The target is a gamma-glutamylaminecyclotransferase-like protein from Rhipicephalinae.

Target sequence: MRKCARRTSFDFAFVCQRRCLLVPAALAQDTHSVFVYGTLKIGESHHFFLEDPENGRATLLGNAETIDEWPLVVVPSSGIPYLIPAKGEGYRVMGEVYTVDDDMLAKLDEIESVPDRYYREELDVQLLDQPDDSEGPFKAWNYFATHYEEMLQLPYISNFTTN

Starting minibinder sequence: MSEADRRDLEFAIRMLEHYIPRLERRGPSNPERLRRATELLEEARRAAESGADDEAVERIREAWEEFMAAI

The two are predicted to dock like this:
Amino acid sequence: MRKCARRTSFDFAFVCQRRCLLVPAALAQDTHSVFVYGTLKIGESHHFFLEDPENGRATLLGNAETIDEWPLVVVPSSGIPYLIPAKGEGYRVMGEVYTVDDDMLAKLDEIESVPDRYYREELDVQLLDQPDDSEGPFKAWNYFATHYEEMLQLPYISNFTTN
Amino acid sequence: MSEADRRDLEFAIRMLEHYIPRLERRGPSNPERLRRATELLEEARRAAESGADDEAVERIREAWEEFMAAI
Repeated sequence: MRKCARRTSFDFAFVCQRRCLLVPAALAQDTHSVFVYGTLKIGESHHFFLEDPENGRATLLGNAETIDEWPLVVVPSSGIPYLIPAKGEGYRVMGEVYTVDDDMLAKLDEIESVPDRYYREELDVQLLDQPDDSEGPFKAWNYFATHYEEMLQLPYISNFTTN
Repeated sequence: MSEADRRDLEFAIRMLEHYIPRLERRGPSNPERLRRATELLEEARRAAESGADDEAVERIREAWEEFMAAI
């Protein structure tokens, strides 16, 4: 099992150097880190989107959890999870981190209906299943609910799954 | 129906309209369930357009269940 830094930054650094040497235009960035906690996770309804090459590139880094506590709720009628930007409330949230290219990041903003349903902001995460955590926490993009006032009374959870 | 519920309903319909053709191209594990998902999506759209909100929510939930089973 490889160290986090190698999985997190390896493909980006390698691709960037090669493309800069061979292509004069700005190299397409394909190592944005995105933390997903909901329907985009493996086994959930929207994961299919990350696997579609027509949307861009996404590479799984691993299971992860947030460093800080956040409210994660599920809207009952839709079954859709929302992370609420109320740091220090709720739990450390379980999810997955992907590296994605610019095309996939733009597509994720579209599917998440930014800025109407969600907005994108970085938060601190840590990969799980690492032999040692010498890499420590890092920042990843994440989608917070834009309109969450009516969600505040919903039960908080730490891990979304539809089983 | 709350504003959040309406946004989620509209989103769920749009996303299934987007995903069904893509799964058809990739080859579903269960083509019959994908066909049922497609039919239920159409019913949900019609119900939503006519203001039958409770029916639209029920139909779209069923459509997503069939779609997930077809993956």

All structures and changes in binding described here are computed, not measured.

## Step 1: Position 15

The edit is methionine 15 to isoleucine, in the binder's first helix, and predicted binding is weaker. Neither the starting design nor the variant docks with confidence, so contacts cannot explain the difference. The starting design remains the current lead.

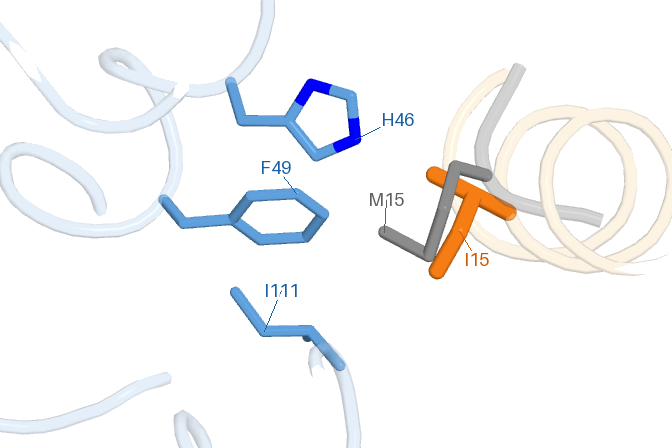
Methionine 15 to isoleucine with target His46, Phe49 and Ile111, showing the old side chain in gray, the new in orange and the target residues in blue. These views use one predicted model apiece and draw its polar contacts as dashes; the discussion ignores those that don't recur across predictions.

## Step 2: Positions 8 and 26

Changing aspartate 8 to asparagine and arginine 26 to isoleucine, both in the first helix, is computed to be unfavorable. Each edit removes a charge, but the binder's placement is still uncertain and their effects cannot be separated. Both are dropped.

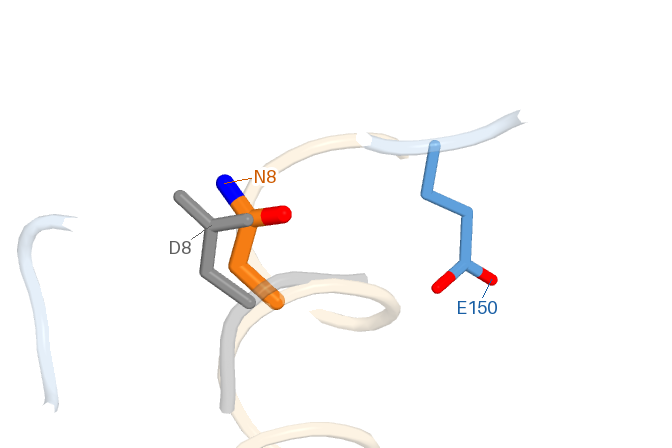
Aspartate 8 to asparagine with target Glu150, the old binder overlaid on the new pose.

## Step 3: Positions 11 and 23

Phenylalanine 11 to leucine and leucine 23 to glutamine together leave predicted binding about the same. One side chain of the first helix shrinks and another turns polar, yet no reliable binding mode emerges. Neither edit is kept.

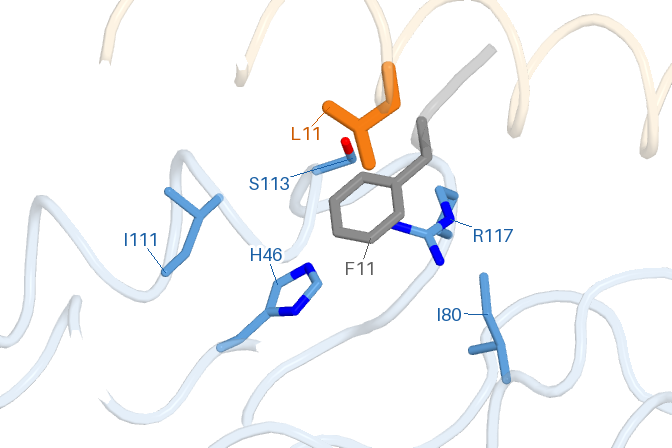
Phenylalanine 11 to leucine with target His46, Ile80, Ile111, Ser113 and Arg117.

## Step 4: Positions 8 and 23

Pairing aspartate 8 to asparagine with leucine 23 to histidine is predicted to weaken binding. With the complex still poorly defined, the loss cannot be traced to a contact or to either edit. The current lead is unchanged.

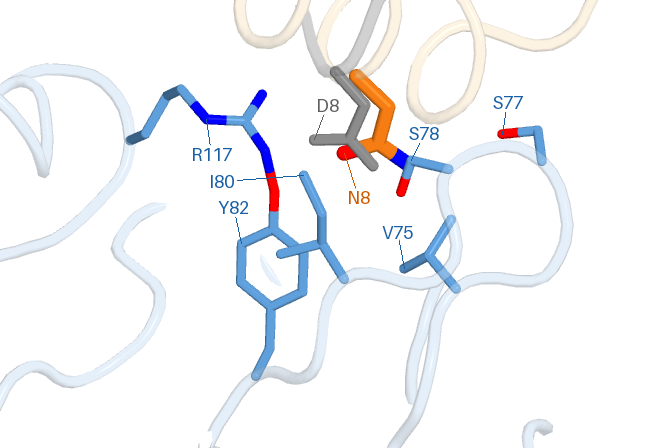
Aspartate 8 to asparagine with target Ser78, Ile80, Tyr82 and Arg117.

## Step 5: Position 4

With alanine 4 to threonine, near the start of the first helix, predicted binding is stronger. The binder now takes a definite position, with Thr4 resting against target Val75 and hydrogen bonding to target Glu150. Threonine offers both a methyl group and a hydroxyl, which plausibly suits these mixed nonpolar and acidic surroundings. This variant becomes the current lead.

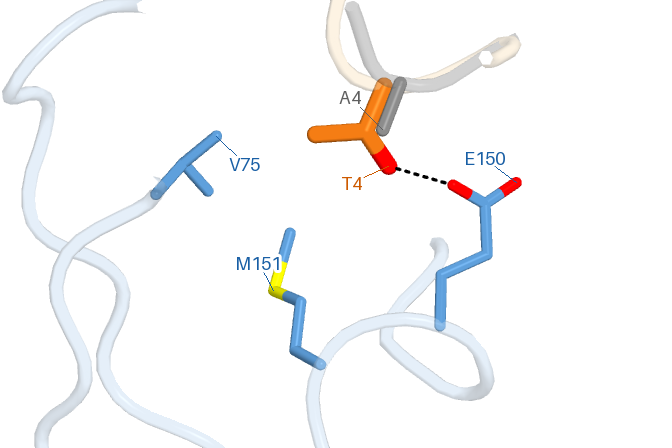
Alanine 4 to threonine with target Val75, Glu150 and Met151.

## Step 6: Position 68

Methionine 68 to arginine, in the third helix, is predicted to strengthen binding. Both side chains lie against target Ser45, so the local contact explains little. Elsewhere, binder Arg26 gains a salt bridge to target Glu54 and binder Trp64 meets target Phe48, while binder Asp8 and Phe11 lose some packing. The benefit may come from this wider adjustment, and the edit is kept.

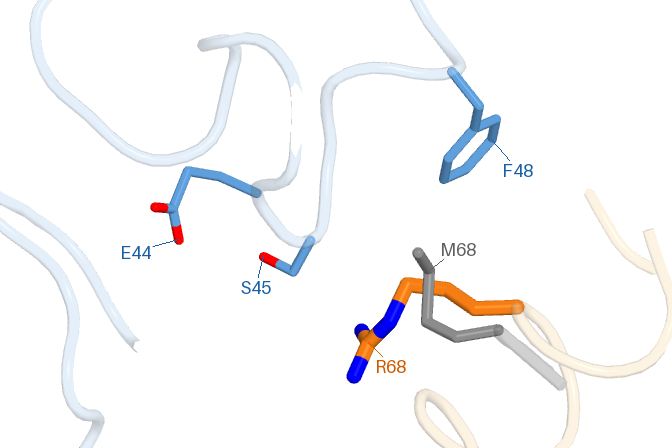
Methionine 68 to arginine with target Glu44, Ser45 and Phe48.

## Step 7: Position 12

A variant carrying alanine 12 to leucine, in the first helix, is predicted to bind more tightly. Alanine made no lasting contact, whereas leucine reaches target Ile80. Binder Asp8 also regains its packing on target Tyr82, and binder Phe11 on target His46 and Ile80. The larger nonpolar side chain probably helps seat this stretch of helix. It joins the current lead.

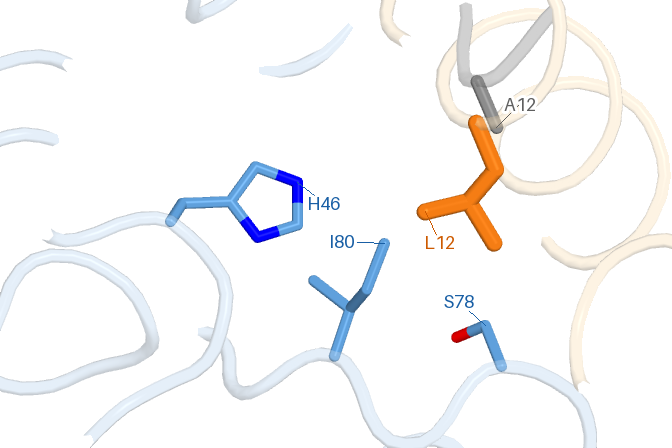
Alanine 12 to leucine with target His46, Ser78 and Ile80.

## Step 8: Position 15

Methionine 15 to glutamate is computed to be unfavorable. Glutamate touches target Ile111, as methionine did, and also target His46, but a carboxylate is probably costly beside a nonpolar surface. Binder Arg14 loses its hydrogen bond to target Ser113, and binder Arg7 and Phe11 lose packing on target Arg117 and His46, respectively. Methionine stays.

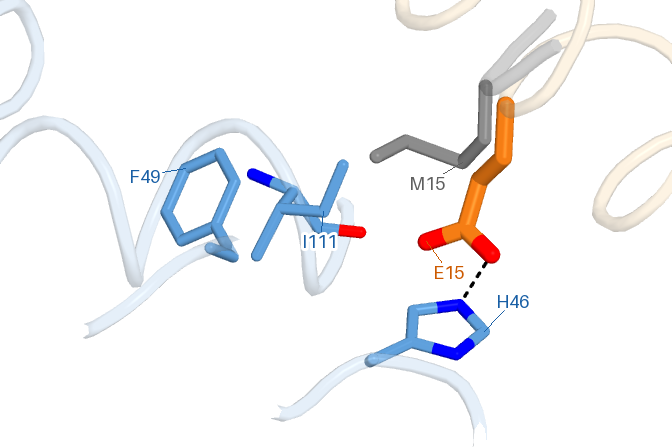
Methionine 15 to glutamate with target His46, Phe49 and Ile111.

## Step 9: Position 67

After phenylalanine 67 to tyrosine, in the third helix, predicted binding is weaker. Either ring sits against target Phe48, and the added hydroxyl finds no hydrogen bond partner on the target, which may count against it. Binder Arg7 and Phe11 again slip from target Arg117 and His46. The edit is discarded.

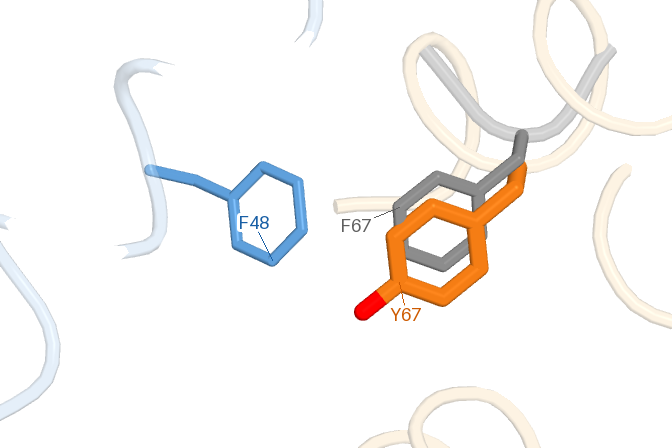
Phenylalanine 67 to tyrosine with target Phe48.

## Step 10: Positions 7 and 8

Arginine 7 to glutamine, combined with aspartate 8 to asparagine, is predicted to weaken binding greatly, and the complex is no longer well defined. In the current lead, Arg7 lies along target Arg117 and His147. Binder Asp8 hydrogen bonds to target Ser78 and Tyr82, touches Ile80 and forms a salt bridge with Arg117. Asparagine cannot supply that charge, but either edit could be responsible. Both are rejected.

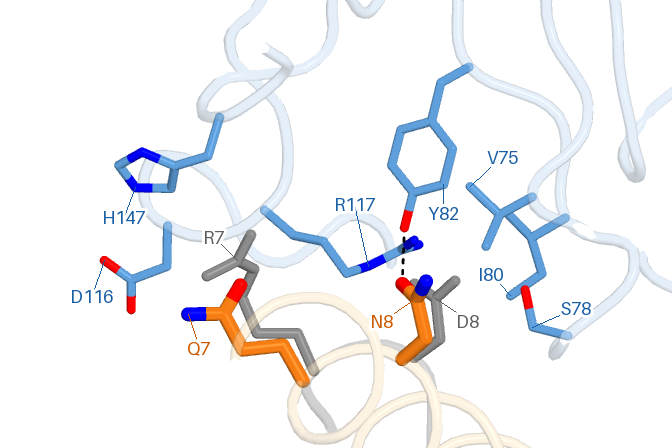
Arginine 7 to glutamine and aspartate 8 to asparagine with target Ser78, Tyr82, Arg117 and His147.

## Step 11: Position 3

Shortening glutamate 3 to aspartate, at the start of the first helix, makes little difference to predicted binding. Glutamate only grazes target Glu150, and aspartate leaves a negative charge near that same acid. Binder Arg7 and Phe11 lose some packing without evident cost. The position appears peripheral, and the current lead keeps Glu3.

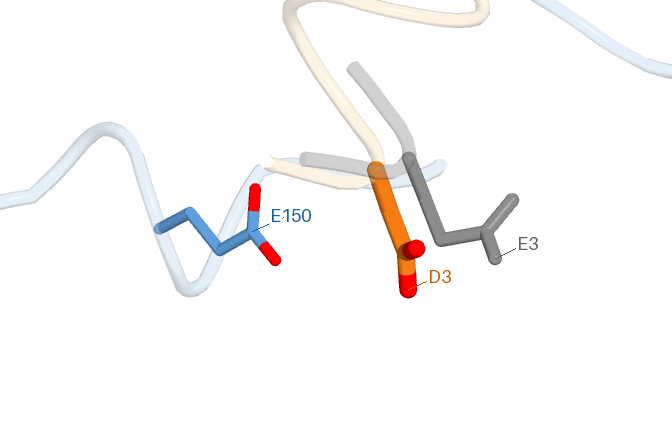
Glutamate 3 to aspartate with target Glu150.

## Step 12: Position 15

Methionine 15 to isoleucine, now made in the current lead, is predicted to strengthen binding. Methionine touched target Ile111, while isoleucine settles against target Phe49. Binder Arg26 and Trp64 add packing on target Glu54 and Ser45, respectively. The same edit was unfavorable in step 1, so a compact hydrophobic side chain seems to help only once other residues position the helix. Ile15 is carried forward.

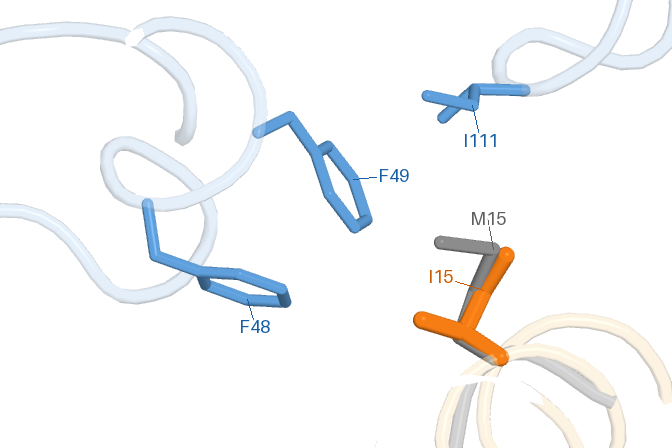
Methionine 15 to isoleucine with target Phe48, Phe49 and Ile111.

## Step 13: Position 4

With threonine 4 to leucine, the binder is predicted to bind far more weakly. Leucine packs on target Val75, Glu150 and Met151 and keeps a backbone hydrogen bond to Glu150, but the side-chain hydrogen bond is gone. Other contacts break too, including the hydrogen bond from binder Tyr19 to target Asn55. Since alanine also fared worse, the hydroxyl probably matters more than bulk. Thr4 is retained.

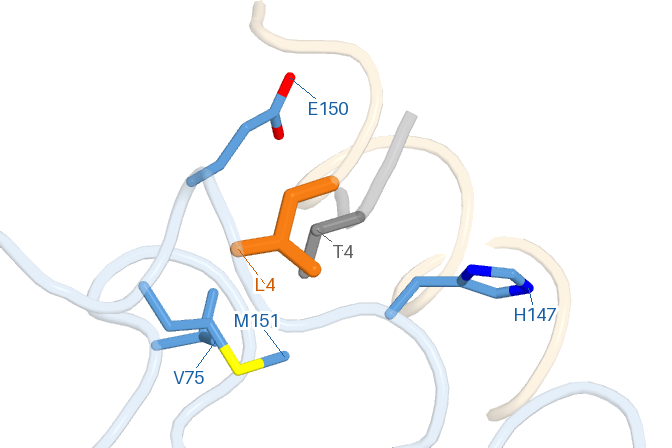
Threonine 4 to leucine with target Val75, His147, Glu150 and Met151.

## Step 14: Position 12

Reverting leucine 12 to alanine gives weaker predicted binding. The contact with target Ile80 disappears, and binder Trp64 comes away from target Ser45. This mirrors step 7 and supports the inference that alanine is too short here. Leucine stays.

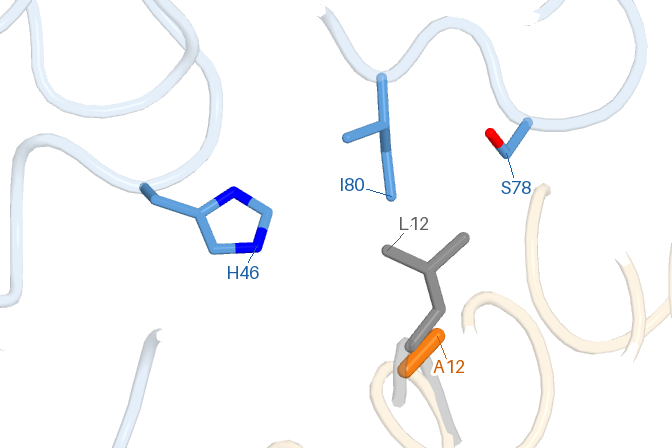
Leucine 12 to alanine with target His46, Ser78 and Ile80.

## Step 15: Position 22

Arginine 22 to lysine, late in the first helix, leaves predicted binding essentially unchanged. Lysine preserves the salt bridges to target Asp52 and Glu54. It gives up arginine's packing on Glu54 and hydrogen bond to target Asn55, but avoids the close approach to the positive target Lys107. These effects may offset each other. The current lead keeps Arg22.

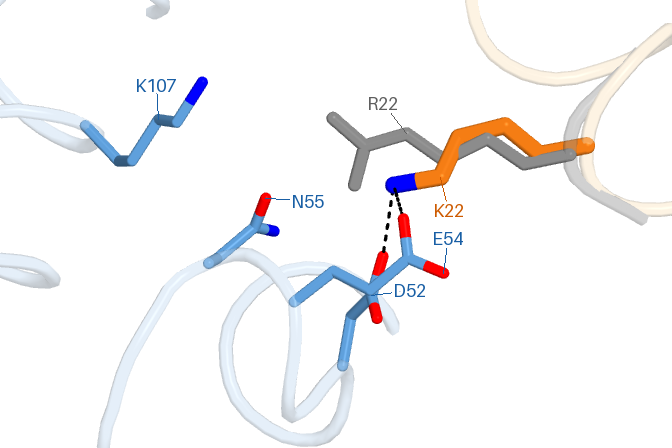
Arginine 22 to lysine with target Asp52, Glu54, Asn55 and Lys107.

## Step 16: Position 8

Aspartate 8 to histidine is computed to be highly unfavorable. The binder loses its defined placement, and with it the network linking Asp8 to target Ser78, Tyr82 and Arg117. This edit isolates position 8 and suggests that a larger, mostly neutral ring cannot replace a small carboxylate. Asp8 is retained.

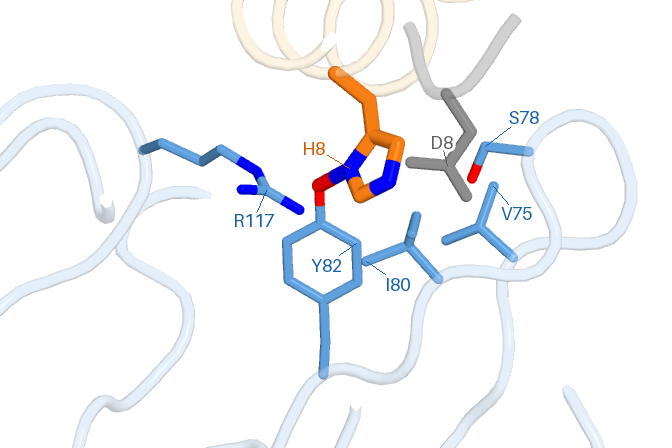
Aspartate 8 to histidine with target Ser78, Ile80, Tyr82 and Arg117.

## Step 17: Position 22

Predicted binding is weaker with arginine 22 to glutamine. The neutral amide merely brushes target Asp52, and the salt bridges from this position to Asp52 and Glu54 vanish. Because lysine was tolerated, positive charge is the likely requirement. The edit is dropped.

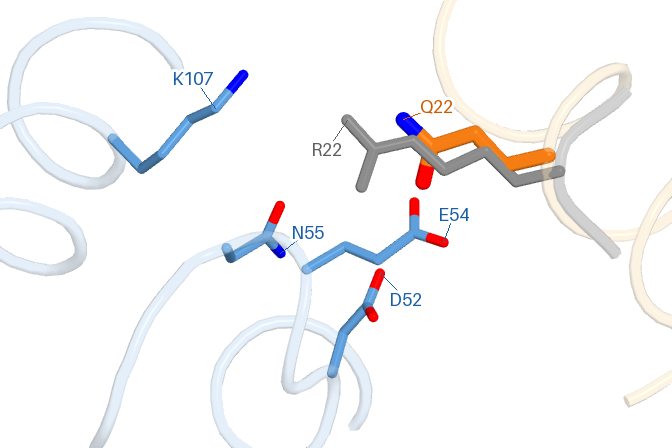
Arginine 22 to glutamine with target Asp52, Glu54, Asn55 and Lys107.

## Step 18: Position 57

Valine 57 to phenylalanine, in the third helix, is computed to be favorable. Valine scarcely reaches target Ser77, whereas the aromatic ring lies against both Ser77 and Ser78. The added reach probably lets it cover this target loop. The variant becomes the current lead.

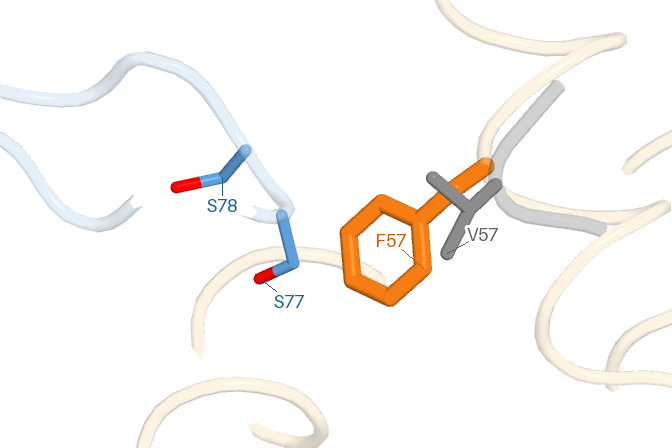
Valine 57 to phenylalanine with target Ser77 and Ser78.

## Step 19: Positions 5 and 11

Aspartate 5 to serine and phenylalanine 11 to glutamine, both in the first helix, together give stronger predicted binding. Serine keeps the hydrogen bond to target Ser77. Glutamine trades the ring's packing on target His46, Ile80 and Ile111 for hydrogen bonds to Ser113 and the Ile111 backbone, while still touching Arg117. Binder Thr4 also gains contact with target Met151. The new polar bonds may help, but neither edit is tested alone. Both are kept.

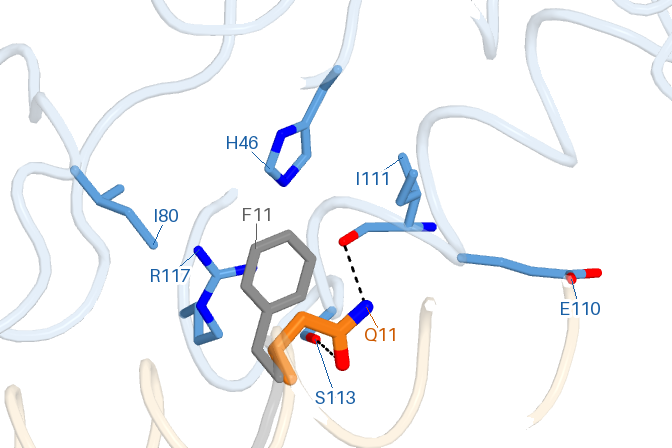
Phenylalanine 11 to glutamine with target His46, Ile80, Ile111, Ser113 and Arg117.

## What the target wants

The design from step 19 is the best overall, with a confidently modelled interface and far stronger predicted binding than the start.

Final sequence: MSETSRRDLEQLIRILEHYIPRLERRGPSNPERLRRATELLEEARRAAESGADDEAFERIREAWEEFRAAI

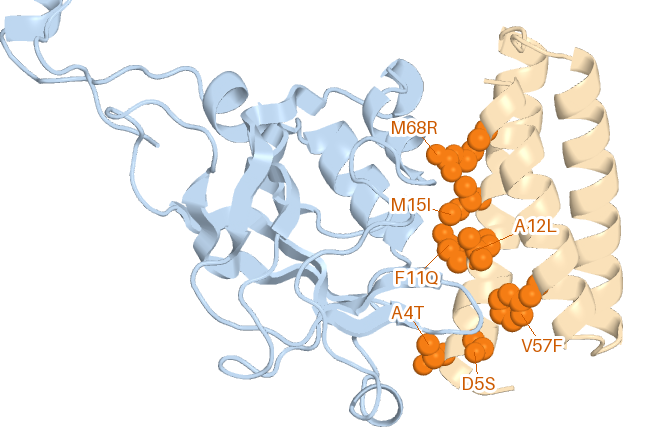
The final complex, with the target in pale blue, the binder in pale orange and side chains that differ from the start as orange spheres.

The predictions favor a first helix anchored by polar contacts: threonine at binder position 4 for target Glu150, aspartate at 8 for target Ser78, Tyr82 and Arg117, and a positive side chain at 22 for target Asp52 and Glu54, accompanied by Arg26. Binder Ser5 and Gln11 are favored as a pair, while Arg7 and Tyr19 hold contacts that were never tested in isolation.

Between the anchors, the predictions favor leucine at 12 and isoleucine at 15, although in the final model Leu12 has no steady target contact and Ile15 rests on target Ile111. On the third helix, they favor phenylalanine at 57 over the target's Ser77 loop, Trp64 and Phe67 against target Phe48, and arginine at 68 beside target Gly43 and Ser45.

The largest predicted losses come from replacing binder Asp8, alone or with Arg7, and from exchanging Thr4 for leucine. The predictions also advise against alanine at binder position 12, glutamate at 15, neutral glutamine at 22 and tyrosine at 67.